Target, a bacterial phasin: MNARNPMNFFETDFTKVMADFKMPGVDMDNVINSQRRNIDALTQANRLAFEGMQTVMRRQQEVLQTMLAEMQGSMNELMTQSAPEEKVAKQTELLQQNFEKLLENMREMTELMAKSNNECADVLSKRFSESLAELKSQVESLKK

Starting design, a 68-residue minibinder: SEAAAAAYVIIHLEANKFILENIPVPPGSLLAFFRRENLPVIDAILRLVRREYRRERRRERRRRRRRG

Predicted structure:
């Protein structure tokens, strides 16, 4: 449900495309089955990419809501202080706190993106290795 | 035969190219990067394998004429 609908496209167009590539002596069923496994892996990688994007976006929205609430509270506190040196000290403290929160948020976003990228890379790498093994086996069989 | 093996590789790579060209991917994702980087590689390999396929077909035609 979370992935786009690439399976509809490939199930329909892929059958037509493979008919155009038919060559004597080549088992088209073997090619089609290998490529279906490729499509499955790409679909899974796509799902992981969308889920990772959703996680980052949800977390960023939470951070924005928290920062907005803290800014409103900080503004109220500044409006009640009368001494100029108290206002300057408080503003400096708020800037330092906000900068520290920004840096931690950036670190967290980097970690979430790295996790999603690693999951996608693992899926693609595993399928690439399997696809190479399938190709080598078929090439060796056809040379006999 | 060598020609049949080369034909299988050509069909396999053409299918890979078609899938990568047409699969919908999220913009800016790792998968979009993977597609962008691999399509030129597939094209380069296809050029080499098609050349080898033509060489093997010429060799097979020469062998048949010598036997005839």
């Amino acid at each position: 449900m979370n992935a786009r609908n690439p399976m509809n496209f490939f199930e329909t167009d892929f059958t037509k495309v493979m008919a155009d590539f038919k060559m004597p002596g080549v088992d088209m069923d073997n090619v089609i089955n290998s490529q279906r496994r490729n499509i499955d892996a790409l679909t899974q990688a796509n799902r992981l990419a969308f889920e990772g994007m959703q996680t980052v976006m949800r977390r960023q929205q939470e951070v924005l809501q928290t920062m907005l609430a803290e800014m409103q509270g900080s503004m109220n506190e500044l409006m009640t202080q009368s001494a100029p040196e108290e206002k300057v000290a408080k503003q400096t403290e708020l800037l330092q706190q906000n900068f520290e929160k920004l840096l931690e948020n950036m670190r967290e976003m980097t970690e979430l993106m790295a996790k999603s990228n690693n999951e996608c890379a693992d899926v693609l790498s595993k399928r690439f290795s399997e696809s190479l093994a399938e190709l080598k086996s078929q090439v060796e069989s056809l040379k006999k | 035969s060598e020609a049949a093996a080369a034909a299988y590789v050509i069909i396999h790579l053409e299918a890979n190219k078609f899938i990568l060209e047409n699969i919908p991917v999220p913009p800016g994702s790792l998968l979009a990067f993977f597609r962008r980087e691999n399509l030129p590689v597939i094209d380069a390999i296809l050029r080499l394998v098609r050349r080898e396929y033509r060489r093997e077909r010429r060799r097979e035609r020469r062998r048949r004429r010598r036997r005839g």

The site is largely helical and hydrophobic. The binder's first helix lies against target residues including Phe14, Phe21, Val31, Ile39, Leu135 and Leu142, and forms hydrogen bonds with target Asn30, Gln35 and Asn38. A loop and the second helix extend the interface to target Leu42, Asn46 and the stretch from Asn117 to Leu124.

All structures here are computed, and every binding outcome is inferred from them rather than measured. Each step modifies the baseline, meaning the best design so far, and replacements always refer to the binder.

## Step 1: I11G and E14D

Together, I11G and E14D are predicted to impair binding severely. In the first helix, Ile11 sits among target Phe21, Met23, Val26, Met28 and Val31, while Glu14 touches target Phe21. The variant cannot be placed reliably, so its contacts are unknown. Glycine removes a hydrophobic side chain and both new residues suit helices less well, so packing and helix stability may each suffer.

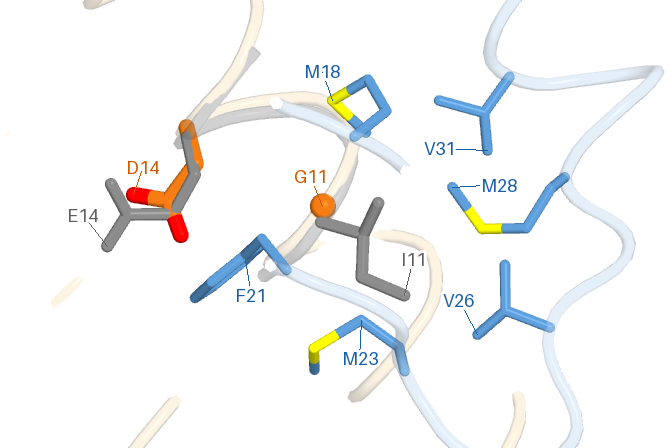
I11G and E14D, with old side chains in gray, new ones in orange, and target residues including Phe21, Met23 and Val31 in blue. Dashes in these pictures mark polar contacts in a single prediction; the discussion ignores those that don't recur across predictions.

## Step 2: I19A and L31I

Predicted binding falls sharply with I19A and L31I. Ile19, in the first helix, rests against target Phe10, Phe14, Gln35 and Ile39. Leu31, in the second, meets target Asn46 and Leu124. No dependable complex emerges. Alanine may be too small to fill Ile19's place, although the two replacements cannot be judged separately.

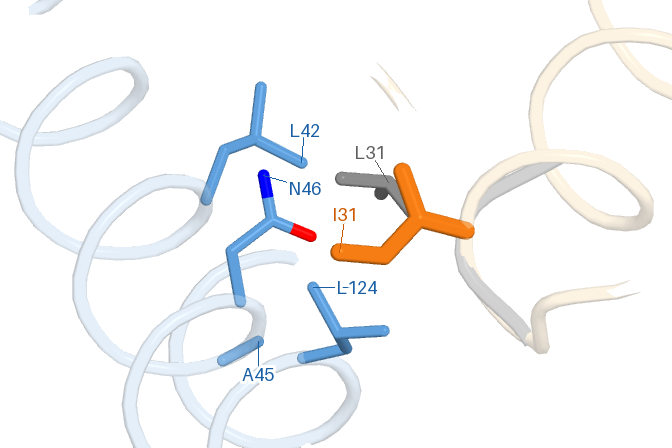
L31I beside target Leu42, Ala45, Asn46 and Leu124.

## Step 3: I19R and I23Q

The pair I19R and I23Q greatly impairs modelled binding. Ile19 faces a mostly nonpolar patch, and Ile23, in the binder's loop, covers target Leu42. The new arrangement is uncertain, but burying charged arginine and polar glutamine against these surfaces would probably be costly.

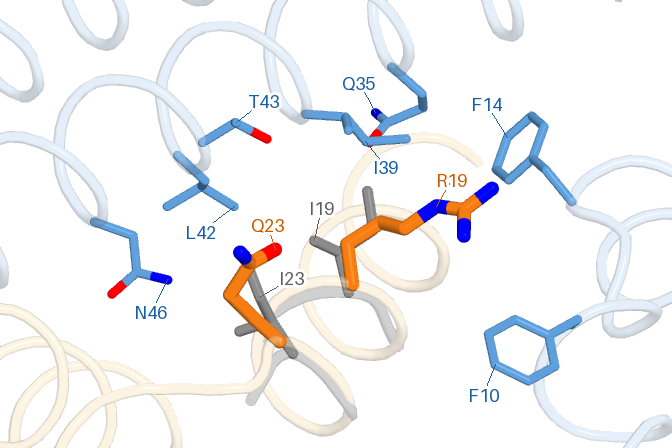
I19R and I23Q with target Phe10, Phe14, Ile39 and Leu42.

## Step 4: N22Y and Y53I

With N22Y and Y53I, binding is expected to be much weaker. Asn22 ends the first helix beside target Phe9, and Tyr53 reaches target Met23 from the second. Added bulk at 22 or the lost ring at 53 could matter, but without a trustworthy model of the complex the cause stays open.

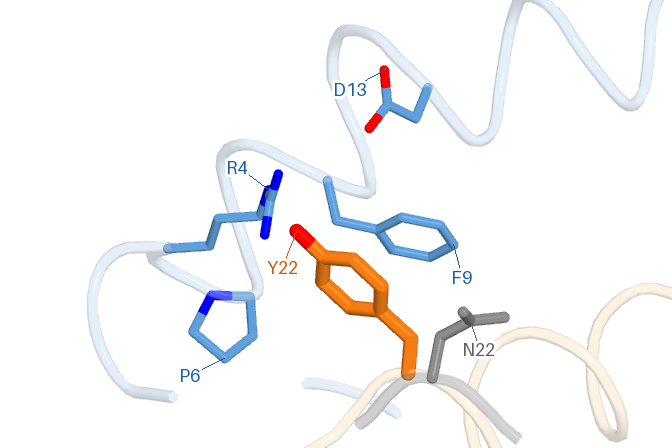
N22Y near target Arg4, Pro6, Phe9 and Asp13.

## Step 5: F18N and L30I

F18N with L30I impairs predicted binding. Phe18, in the first helix, contacts target Phe9, Asp13 and Val17. Leu30, in the second, contacts target Asn117, Cys120 and Ala121. The variant's placement is unclear. Asparagine gives up a broad nonpolar face and isoleucine branches nearer the backbone, so either might loosen the fit.

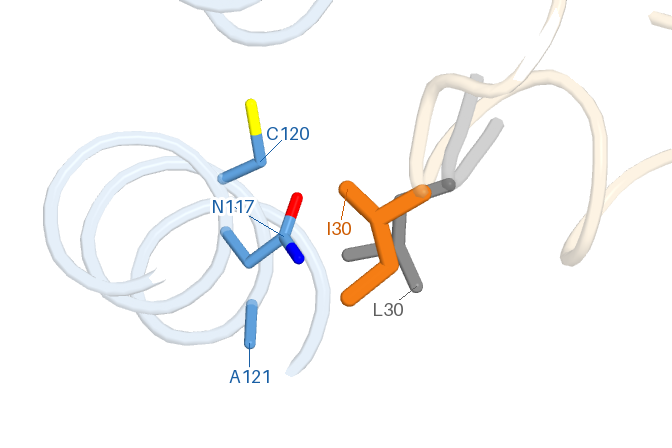
L30I opposite target Asn117, Cys120 and Ala121.

## Step 6: H12S and A15H

Introducing H12S and A15H into the first helix strongly impairs computed binding. His12 hydrogen-bonds to target Gln35 and touches Leu135, while Ala15 lies against target Phe14 and Gln35. No new contacts can be trusted. Serine may fall short of its partners, and histidine may crowd a space that suits alanine.

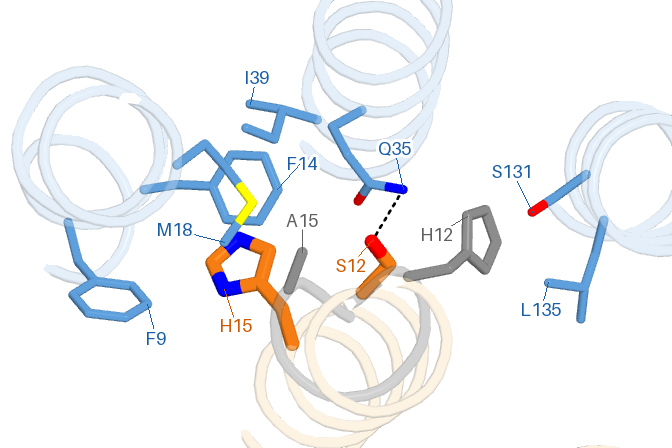
H12S and A15H among target Phe14, Met18, Gln35 and Leu135.

## Step 7: A4S and A5S

A4S and A5S, early in the first helix, are predicted to impair binding. Ser4 keeps alanine's contact with target Leu142. Ser5 still touches target Lys143 and forms hydrogen bonds to the backbone of Val139 and Lys143, but loses the packing against Val139. These bonds may not repay the cost of taking hydroxyl groups out of water, or serine's weaker helix preference.

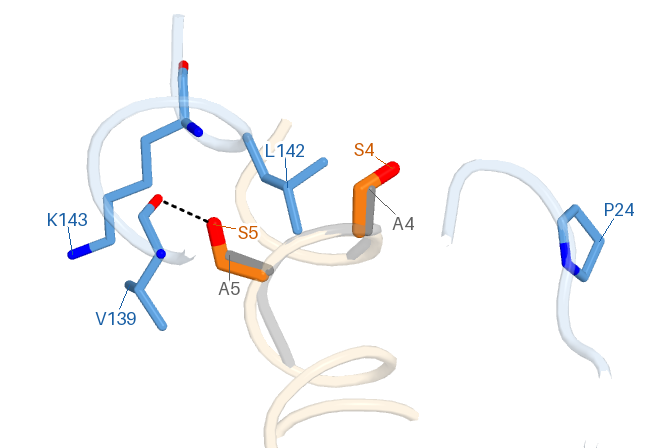
A4S and A5S alongside target Val139, Leu142 and Lys143.

## Step 8: E14M and I19F

E14M and I19F bring a large drop in predicted binding. Glu14 originally borders target Phe21, and Ile19 fits against target Phe10, Phe14, Gln35 and Ile39. Both new side chains are hydrophobic, yet the variant finds no convincing position. A rigid phenyl ring may be the wrong shape at 19, though methionine could also contribute.

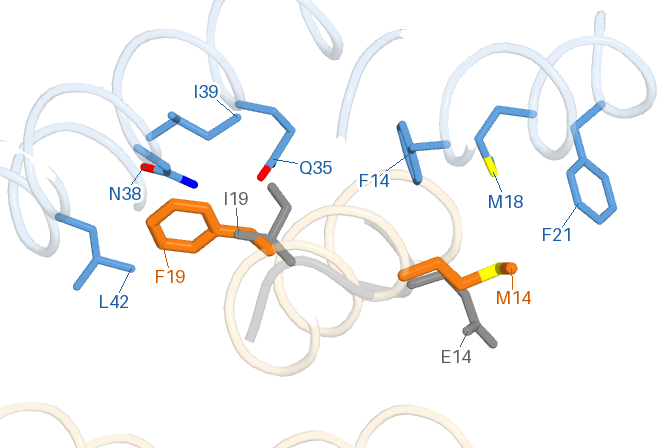
E14M and I19F with target Phe14, Phe21, Gln35 and Ile39.

## Step 9: A4P and L31M

Modelled binding is greatly impaired by A4P and L31M. Ala4 touches target Leu142, and Leu31 touches target Asn46 and Leu124, but the variant's contacts are unresolved. Proline lacks a backbone amide hydrogen and could distort the start of the first helix. The starting design is still the baseline.

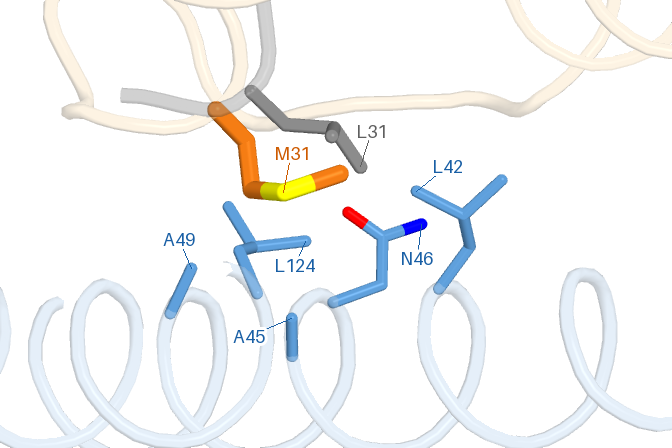
L31M near target Leu42, Ala45, Asn46 and Leu124.

## Step 10: H12Q

H12Q is predicted to improve binding. Histidine bonds to target Gln35 and leans on Leu135. Glutamine instead rests against target Val31 and hydrogen-bonds to Ser34 and Gln35, with a backbone hydrogen bond to Gln35 as well. Its flexible amide, both donor and acceptor, seems better matched to this polar patch. H12Q enters the baseline.

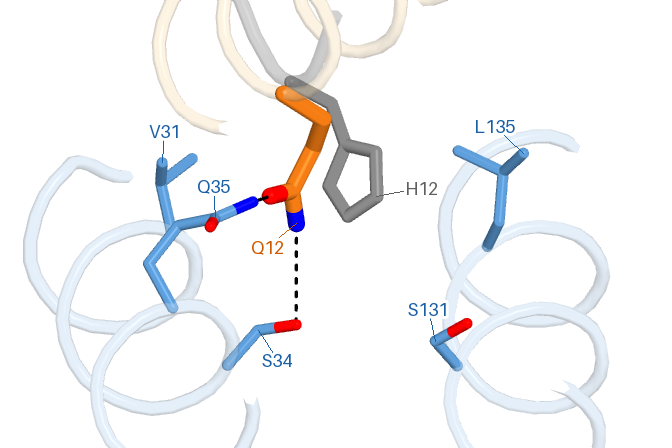
H12Q with target Val31, Ser34, Gln35 and Leu135.

## Step 11: L30F and L31V

Combining L30F and L31V improves computed binding. Phe30 keeps leucine's contacts with target Asn117, Cys120 and Ala121 and also reaches Leu124. Binder Val31 gives up target Leu124 but stays against Ala45 and Asn46. Elsewhere, binder Ile11, Leu20 and Pro26 gain contacts with target Met18, Leu42 and Asn46, respectively. A larger residue beside a smaller one may share this surface more snugly. Both are carried forward.

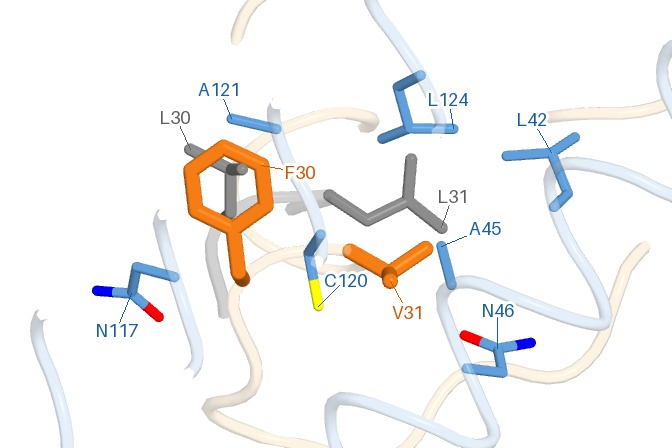
L30F and L31V facing target Ala45, Asn46, Cys120 and Leu124.

## Step 12: A4P and F18I

A4P paired with F18I is expected to impair binding heavily. In this baseline, Ala4 meets target Leu142, and Phe18 meets target Phe9, Phe10, Asp13 and Phe14. The variant yields no reliable arrangement. Proline is again a suspect, but so is removing a ring from an aromatic cluster.

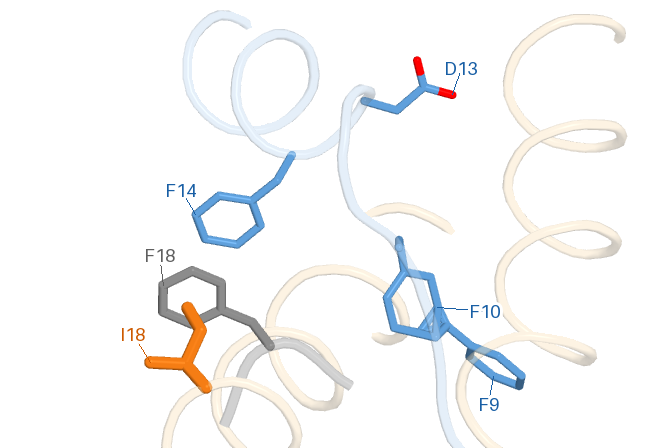
F18I among target Phe9, Phe10, Asp13 and Phe14.

## Step 13: I10V and F34H

I10V and F34H leave predicted binding essentially unchanged. Position 10, in the first helix, still touches target Phe21, and position 34, in the second, still touches target Leu124. Binder Tyr53 gains contact with target Phe21, while binder Asn16 loses its hydrogen bonds to target Gln35 and Asn38. The new side chains may be similar enough in shape to serve, but neither is kept.

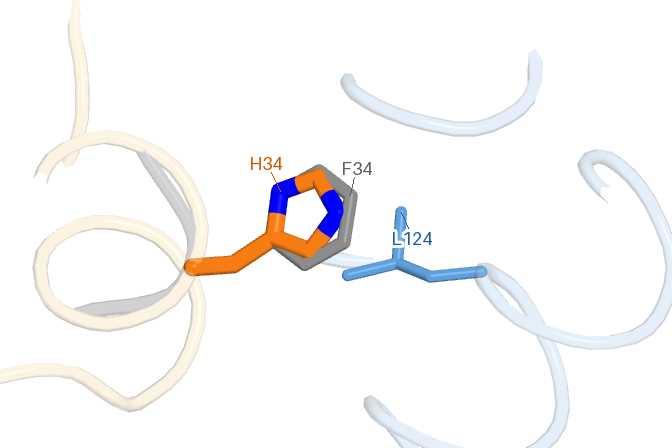
F34H next to target Leu124.

## Step 14: Y8F

Y8F, in the first helix, severely impairs predicted binding. The ring retains its contacts with target Val26, Val31, Leu135, Gln138 and Leu142, but the hydrogen bond to target Asn30 disappears. Because only the hydroxyl is removed, that bond is the likely explanation: it may fix the ring's position and satisfy a polar group in otherwise greasy surroundings.

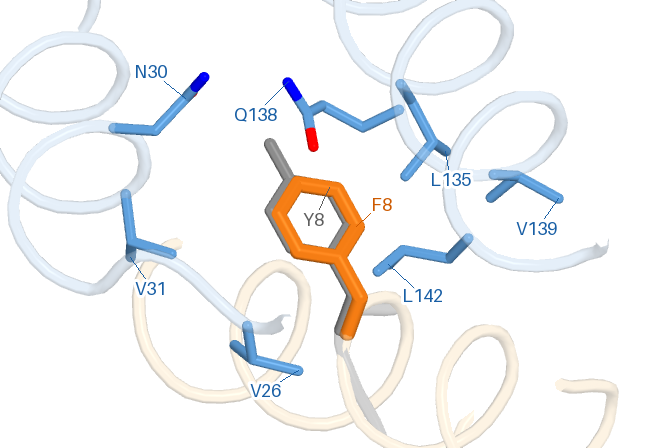
Y8F surrounded by target Val26, Asn30, Val31, Leu135 and Leu142.

## Step 15: Q12R

After Q12R, modelled binding is about the same. In the current baseline, Gln12 touches target Val31 and bonds to Gln35. Arginine touches target Val31 and Leu135 and bonds instead to Ser34 and Ser131. It also approaches the like charge of target Arg127, and binder Ala5 loses contact with target Val139. Gains and losses plausibly cancel, and Gln12 stays.

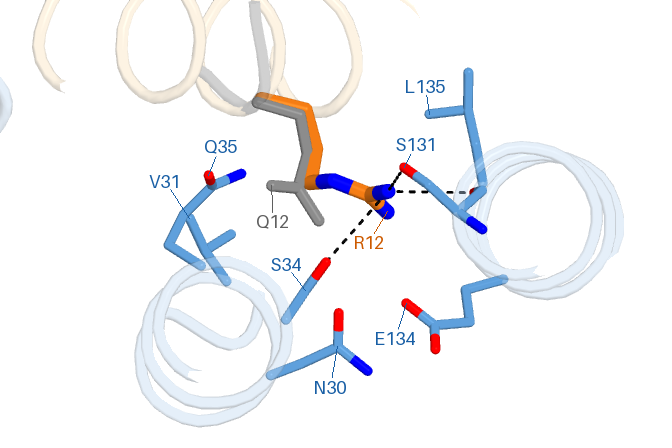
Q12R near target Ser34, Gln35, Ser131 and Leu135.

## Step 16: Y8Q and V31H

Y8Q and V31H are computed to impair binding greatly. Gln8 touches target Leu142 and bonds to the backbone of Asp27, but loses tyrosine's other packing and its bond to Asn30. His31 keeps valine's contacts, adds target Cys120 and hydrogen-bonds to Asn46. Binder Ala4, Ala5 and Ala7 lose contacts, while Ile11, Gln12 and Tyr53 gain some. Given Y8F, losing tyrosine probably outweighs these gains.

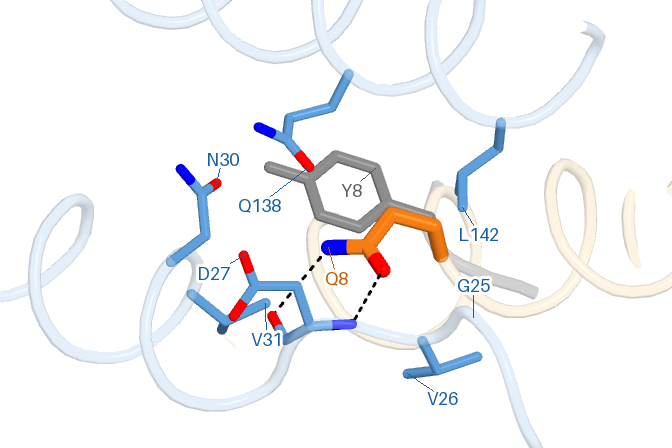
Y8Q with target Val26, Asp27, Asn30 and Leu142.

## Step 17: I11V and N22H

With I11V and N22H, predicted binding improves. Val11 keeps isoleucine's contacts with target Phe21, Met28 and Val31, and trades Met18 for Met23 and Val26. Binder Ala15 picks up target Met18, and binder Ile10 picks up target Met23. His22 loses asparagine's contact with target Phe9 and finds no lasting partner. The smaller valine may let the helix settle better, though its effect is not isolated. Both replacements are kept.

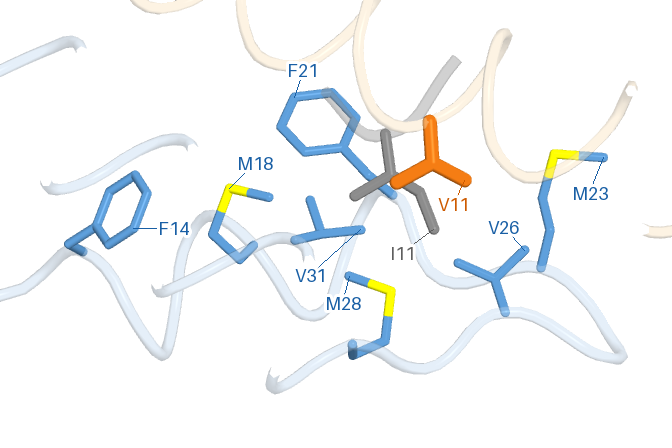
I11V amid target Phe21, Met23, Val26, Met28 and Val31.

## The resulting design

The best design carries I11V, H12Q, N22H, L30F and L31V. Its interface is modelled with confidence, and it is predicted to bind far better than the starting design.

Final sequence: SEAAAAAYVIVQLEANKFILEHIPVPPGSFVAFFRRENLPVIDAILRLVRREYRRERRRERRRRRRRG

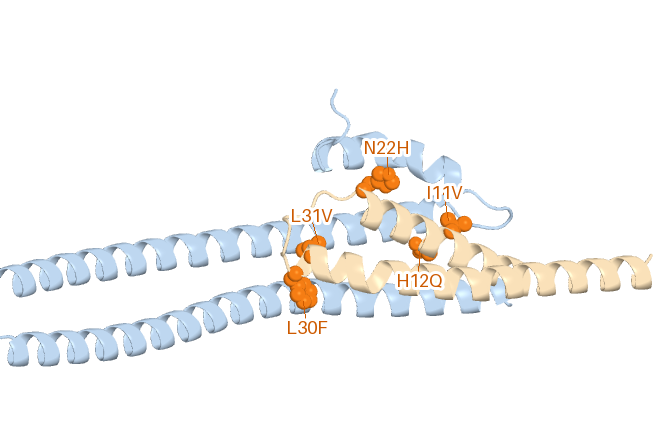
The final complex, with the target in pale blue, the binder in pale orange, and side chains that differ from the start as orange spheres.

The predictions favor a first helix that combines close hydrophobic packing with well-placed hydrogen bonds. The clearest evidence is for tyrosine at 8, whose hydroxyl reaches target Asn30, and a long polar side chain at 12 near target Ser34, where glutamine and arginine do about equally well.

Paired replacements support the rest less directly. They favor a branched nonpolar residue at 11, phenylalanine at 18, isoleucine at 19 and 23, and alanine at 4, 5 and 15. On the second helix, they favor Phe30 beside a compact Val31, covering target Leu124 and Asn46.

Above all, the predictions argue against losing Tyr8. They also caution against changing the size or polarity of Ile19, putting glycine or proline in the first helix, and exchanging that helix's nonpolar contacts for polar ones, even when new hydrogen bonds appear.